# Fitting a nanobody to a helix and its neighboring strands

Hydrophobic side chains gain from being covered, while charged groups and backbone polar atoms need new partners when they lose their water. A binder must meet both demands at this site on 8-oxo-dGTP diphosphatase from Vibrionaceae, where a helix bearing leucines and basic residues lies beside strands bearing aromatic rings.

Target sequence: MVKFFHVVAAIILNRTKSKIFITKRFKNLHKGGYWEFPGGKIEVGENPEKALVRELNEEVGIVVKKFSYFGGLFHCYLDRRLQLDFFVVYRFDNYPFGKEGQEGRWVKINELENYQFPEANTRILQNIKKLLGGGLCLNLGPVR

Starting nanobody (VHH) sequence: EVQLVESGGGLVQAGGSLRLSCVASGINLRLNATAWYRQPPGNERDWVATILNELILYADSVKGRFTVSRDNAKNTLYLQMNSLEPEDTATYYCWDLNSEIWGQGTLVTVSS

Folding the sequences together gives this model.
Amino acid sequence: MVKFFHVVAAIILNRTKSKIFITKRFKNLHKGGYWEFPGGKIEVGENPEKALVRELNEEVGIVVKKFSYFGGLFHCYLDRRLQLDFFVVYRFDNYPFGKEGQEGRWVKINELENYQFPEANTRILQNIKKLLGGGLCLNLGPVR
Amino acid sequence: EVQLVESGGGLVQAGGSLRLSCVASGINLRLNATAWYRQPPGNERDWVATILNELILYADSVKGRFTVSRDNAKNTLYLQMNSLEPEDTATYYCWDLNSEIWGQGTLVTVSS
């Protein structure tokens, strides 16, 4: 049976909006050792915004104050189907850390390409660079 | 039929001001992530500013001189450019995340 997951994920910006906080998946999980955006599954009866606030407090210890919907993607793995909804989180209390024991790191937006992410994130990483100022040379398609 | 149409470009002396417009159809700018880019002659496109709902971000090179605003009733994004410098000479484009569409661009030339 193919499992379906609806997940929220956060693009957590630092105060200067130049860095994003990311975490490393534990080695013994699906795509273990890969980097990821903090977030998690939406629970029954929960809307995506409530799930975002809850998951970020649980995983990285922050209290979300302001966020905006960034975009979504749907991806099929061999053993699961995944819907991700991404939010930019740009105001919060506390400092993020791997509250569940995972490694966490602030990364310059233009250096995100140096980190291994699951392939499902390829498009969101490109859009982060396009919209959040992460690259000097963006592959934006032909100029006409 | 999504379209983005930039206008307001022209020739201006250094220290001057211009206001660019990006009129959208087929999308609602209030709900979408939209950006201003510019392409100096002979160079690659550079990010200028992004508006995402209430979040507005600026490139360091334009902070304090450029202001993004949006008129939701006209579905129009504005770029107010003050204290223009010759280095601001470029074709200016707007870009929309959801449609992934560029406008045609509007040329700004800043003379010394």

All structures and effects described here come from computation, and none has been measured experimentally. Residues are numbered sequentially along each chain, without an antibody numbering scheme.

At the start, binder Ala33, Thr50, Trp95 and Leu97 gather around Leu131 of the target helix. The binder's CDR2 loop reaches the strands, and its CDR3 loop pairs Glu100 with target Arg123. Each candidate is made from the best design so far.

## The loops facing the strands and helix

Introduced into this binder, glutamine in place of Leu52 is a large setback for predicted binding. This CDR2 leucine rests against target Ser68 and Val88. The candidate cannot be placed reliably on the target, so its contacts are unknown, but a polar amide may be poorly suited to covering valine. Leucine stays.

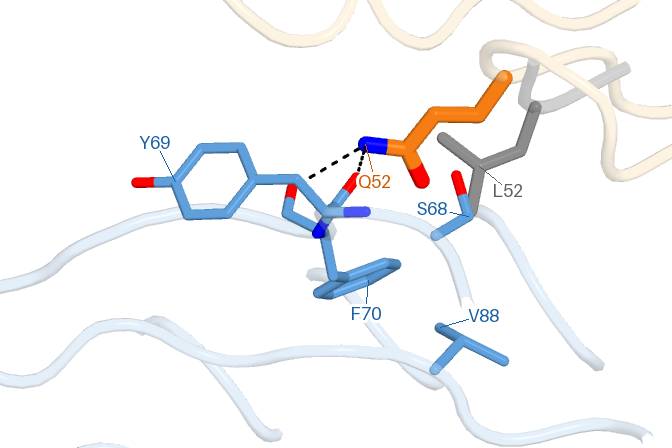
Glutamine in place of Leu52, near target Ser68, Phe70 and Val88, with the old side chain gray, the new one orange and target residues blue. Each close-up shows one of several predicted models, with close polar atoms joined by dashes; the text goes by what most predictions agree on, which may be fewer bonds.

For asparagine in place of Leu97, the predicted effect on binding is about neutral. In CDR3, leucine touches target Phe70, Asn127 and Leu131. Asparagine still lies against the latter two and forms hydrogen bonds with Asn127 and the Phe70 backbone. Polar bonding may offset the lost hydrophobic contact, and the starting design is retained.

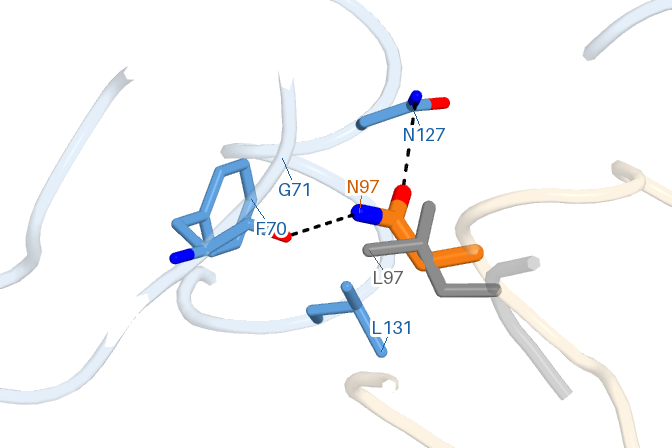
Asparagine in place of Leu97, near target Phe70, Asn127 and Leu131.

According to the structural model, proline in place of Leu55 with asparagine in place of Leu57 greatly decreases binding. In CDR2, Leu55 meets target Tyr90, and Leu57 meets target Lys17 and Leu132. No dependable arrangement emerges for the candidate. Proline restricts the backbone and asparagine removes hydrophobic surface, so either could be responsible. Neither is kept.

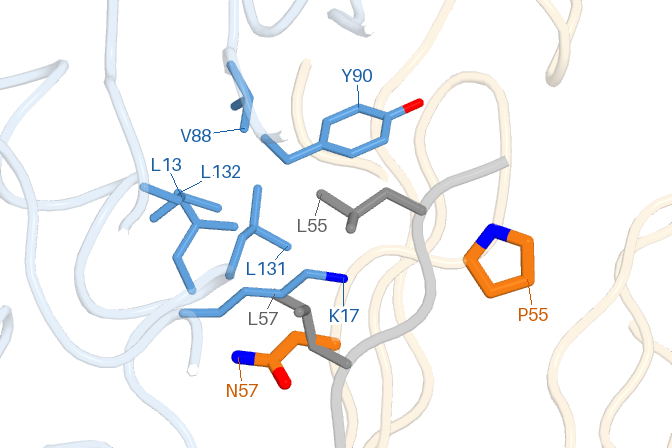
Proline in place of Leu55 and asparagine in place of Leu57, near target Lys17, Tyr90 and Leu132.

In the candidate with isoleucine in place of Leu52 and glutamine in place of Asn98, predicted binding is stronger than in the best design so far. Position 52 trades packing against target Ser68 and Val88 for contact with Phe70 and a backbone hydrogen bond to Ser68. Position 98, in CDR3, has no lasting target contact before or after. Isoleucine's earlier branch point may suit this surface, although this comparison cannot separate the replacements. Both are carried forward.

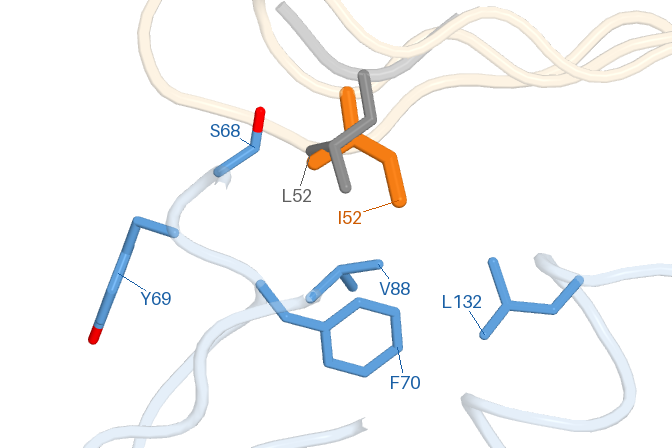
Isoleucine in place of Leu52, near target Ser68, Phe70 and Val88.

## CDR1 at the margin

Isoleucine in place of Asn28 brings a large improvement in predicted binding. Neither residue makes steady contact with the target. Elsewhere, binder Glu100 gains a hydrogen bond to target Asn127, and binder Trp102 moves its contact from target Leu140 to Lys130. Binder Ala33 and Leu57 lose touch with target Leu131 and Leu132, respectively. The effect may be indirect, perhaps through loop shape, and Ile28 is kept.

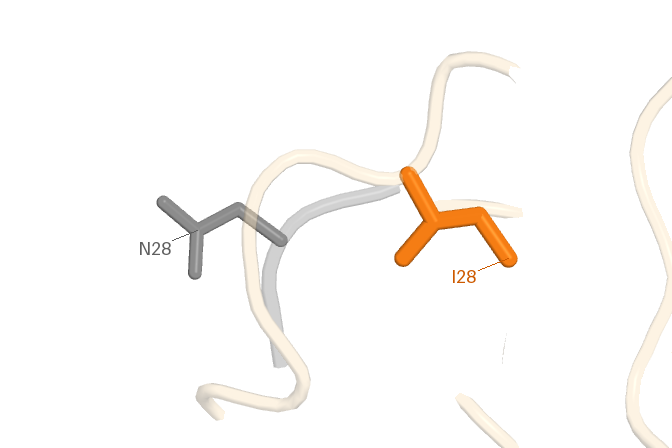
Isoleucine in place of Asn28, with the old binder overlaid on the new pose and no target residue near enough to draw.

With tyrosine in place of Leu31, the computed effect on binding is unfavorable. Again, neither side chain holds a target contact. Binder Glu100 loses its hydrogen bond to target Asn127, while binder Ala33 regains target Leu131, among other changes. These scattered differences offer no clear explanation. Leu31 remains.

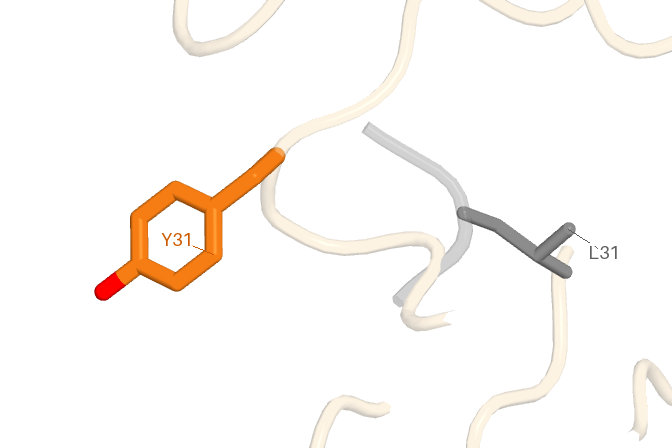
Tyrosine in place of Leu31, with the old binder overlaid on the new pose and no target residue near enough to draw.

## The helix face and its flanks

In the model, tryptophan in place of Glu100 sharply decreases binding. Glutamate lies against target Arg123, forms a salt bridge with it and hydrogen bonds to Asn127. Tryptophan preserves the packing and hydrogen bonding, and also reaches target Gln126, but its neutral ring cannot form a salt bridge. Charge pairing appears to be worth more than added surface, and glutamate stays.

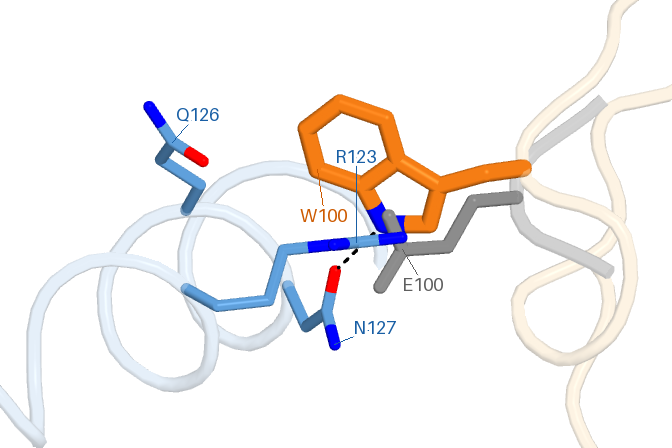
Tryptophan in place of Glu100, near target Arg123, Gln126 and Asn127.

With glycine in place of Leu57 and tyrosine in place of Glu100, the modelled association is far weaker than in the best design so far. Position 57 gives up target Lys17 and only grazes Gly135 and Leu136. Tyrosine still meets target Arg123 and Asn127 but lacks the salt bridge. The binder also shifts, and its Glu54 pairs with target Lys66. The missing charge at 100 plausibly contributes, though the effects are entangled. Both replacements are dropped.

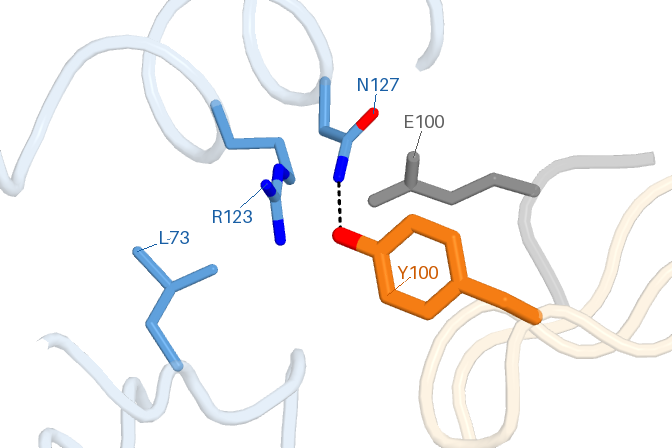
Tyrosine in place of Glu100, near target Leu73, Arg123 and Asn127.

Introduced into CDR3, tyrosine in place of Leu97 is a major setback for predicted binding. The ring keeps leucine's target partners and adds Gly71 and Ile124, while binder Trp102 loses target Lys130. Accommodating a rigid ring between strand and helix may disturb neighboring packing, even as it touches more of the target. Leu97 is retained.

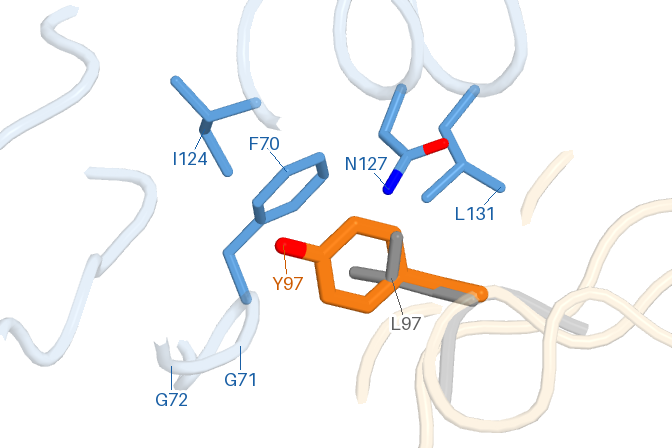
Tyrosine in place of Leu97, near target Phe70, Gly71, Ile124, Asn127 and Leu131.

For serine in place of Leu55, the expected effect on binding is strongly unfavorable. Leucine now spans target Lys17, Val88 and Tyr90, whereas serine merely brushes Lys17 and Tyr90. The backbone hydrogen bond from binder Ile52 to target Ser68 also disappears. Serine is probably too short and polar to cover this patch, so leucine stays.

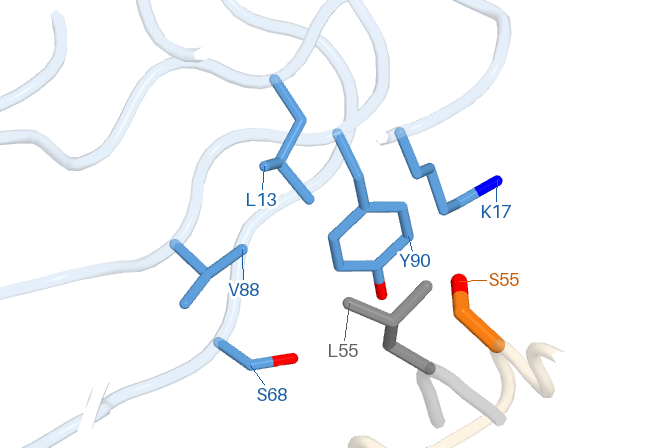
Serine in place of Leu55, near target Lys17, Val88 and Tyr90.

According to the model, leucine in place of Trp95 greatly decreases binding. This CDR3 tryptophan lies against target Lys130 and Leu131, where a broad ring can cover the hydrocarbon portions of both. The candidate yields no trustworthy complex to inspect, but hydrophobicity without that breadth seems insufficient. Trp95 remains.

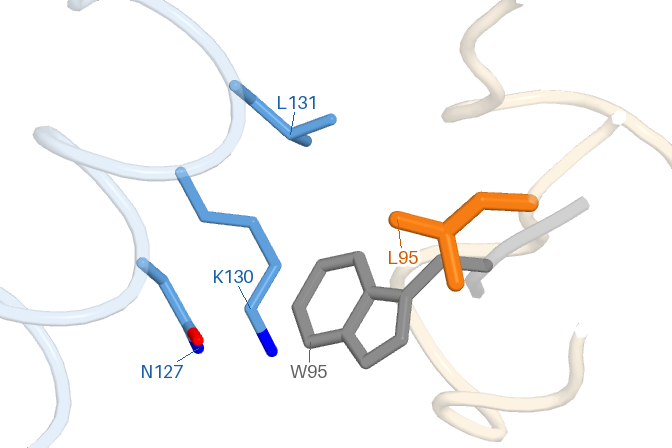
Leucine in place of Trp95, near target Asn127, Lys130 and Leu131.

## Along the strand around target Ser68 and Phe70

In the candidate with glycine in place of Asn53, predicted binding is stronger than in the best design so far. Asparagine rests on target Ser68, which glycine hardly reaches, so direct contact does not explain the gain. Glycine permits backbone angles that other residues resist and may let CDR2 settle more easily. It is carried forward.

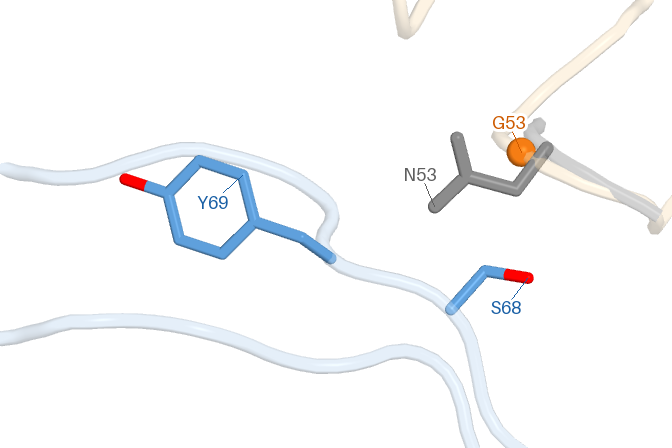
Glycine in place of Asn53, near target Ser68 and Tyr69.

Introduced into this design, tryptophan in place of Leu97 is a setback for predicted binding. It retains target Phe70, Asn127 and Leu131, adds Gly71, Leu73 and Arg123, and hydrogen bonds to the Phe70 backbone. However, binder Ile52 loses target Leu131. As with tyrosine, aromatic bulk may compromise nearby packing, whereas compact asparagine is tolerated. Leucine is kept.

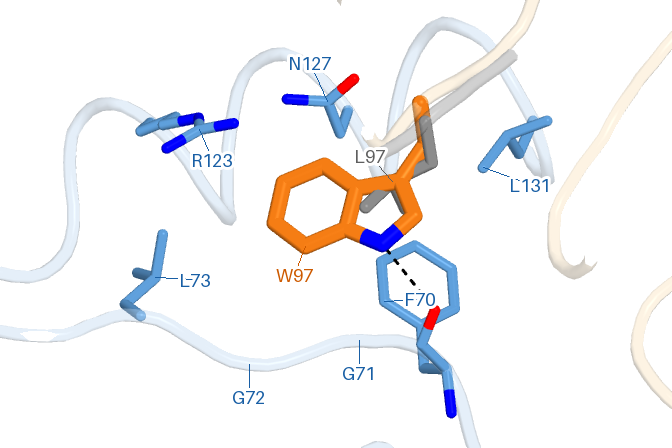
Tryptophan in place of Leu97, near target Phe70, Leu73, Arg123, Asn127 and Leu131.

For methionine in place of Gly53 with phenylalanine in place of Leu57, the computed effect on binding is unfavorable. Methionine covers target Ser68 and Tyr69, and phenylalanine extends beyond target Lys17 to Leu13 and Leu132. The binder shifts, losing the hydrogen bonds from its Asn32 to the target Tyr69 backbone and from its Ile52 to target Ser68. Either larger side chain might displace it from the strand, and neither is adopted.

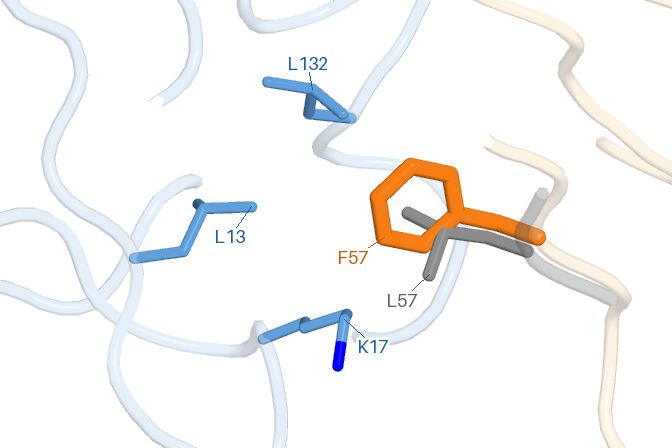
Phenylalanine in place of Leu57, near target Leu13, Lys17 and Leu132.

With leucine in place of Ile52, restoring the original residue, predicted binding is weaker than in the best design so far. Leucine keeps the hydrogen bond to target Ser68 and contact with Phe70, but leans on Ser68 and Val88 instead of Leu131. As the binder shifts, its Asn32 loses target Tyr69 and its Leu55 loses target Val88. This single replacement supports a benefit from isoleucine itself, probably through shape, since the two are isomers. Ile52 stays.

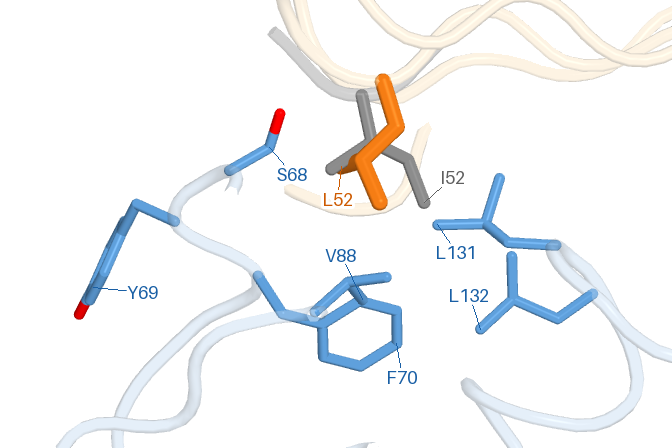
Leucine in place of Ile52, near target Ser68, Phe70, Val88 and Leu131.

## The whole interface

The best design overall carries Ile28, Ile52, Gly53 and Gln98. Its complex is modelled with confidence, and its predicted binding is far better than that of the starting nanobody.

Final sequence: EVQLVESGGGLVQAGGSLRLSCVASGIILRLNATAWYRQPPGNERDWVATIIGELILYADSVKGRFTVSRDNAKNTLYLQMNSLEPEDTATYYCWDLQSEIWGQGTLVTVSS

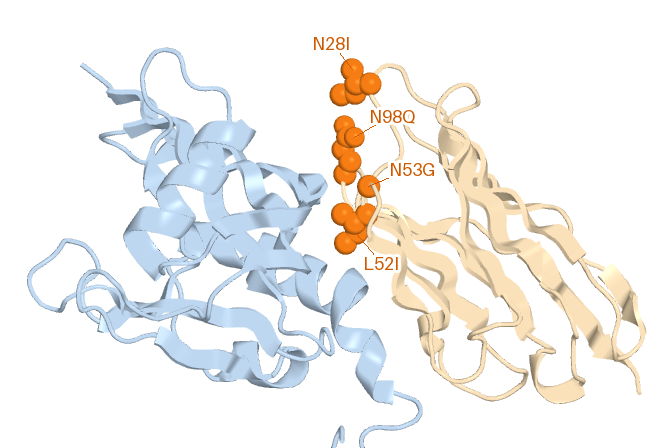
The final complex, with the target pale blue, the binder pale orange and side chains that differ from the start as orange spheres.

Against the target helix, the predictions favor a broad aromatic side chain at binder position 95 over target Lys130 and Leu131, and a negative charge at 100 opposite target Arg123. Position 97 suits a compact residue, either leucine or asparagine. Binder Tyr37 and Thr50 add hydrogen bonds to the helix backbone, though their importance is untested.

Against the strands, they favor isoleucine at 52, bridging target Phe70 and Leu131, glycine at 53, and leucine at 55 over target Val88 and Tyr90. Isoleucine at 28 is favored despite having no steady target contact. The separate contributions of binder Leu57 and Gln98 remain unresolved.

The predictions argue against aromatic rings at 97 or 100, tyrosine at 31, polar replacements for the hydrophobic residues at 52 and 55, and a smaller side chain at 95. At this site they favor matched shape and charge over simply touching more of the target.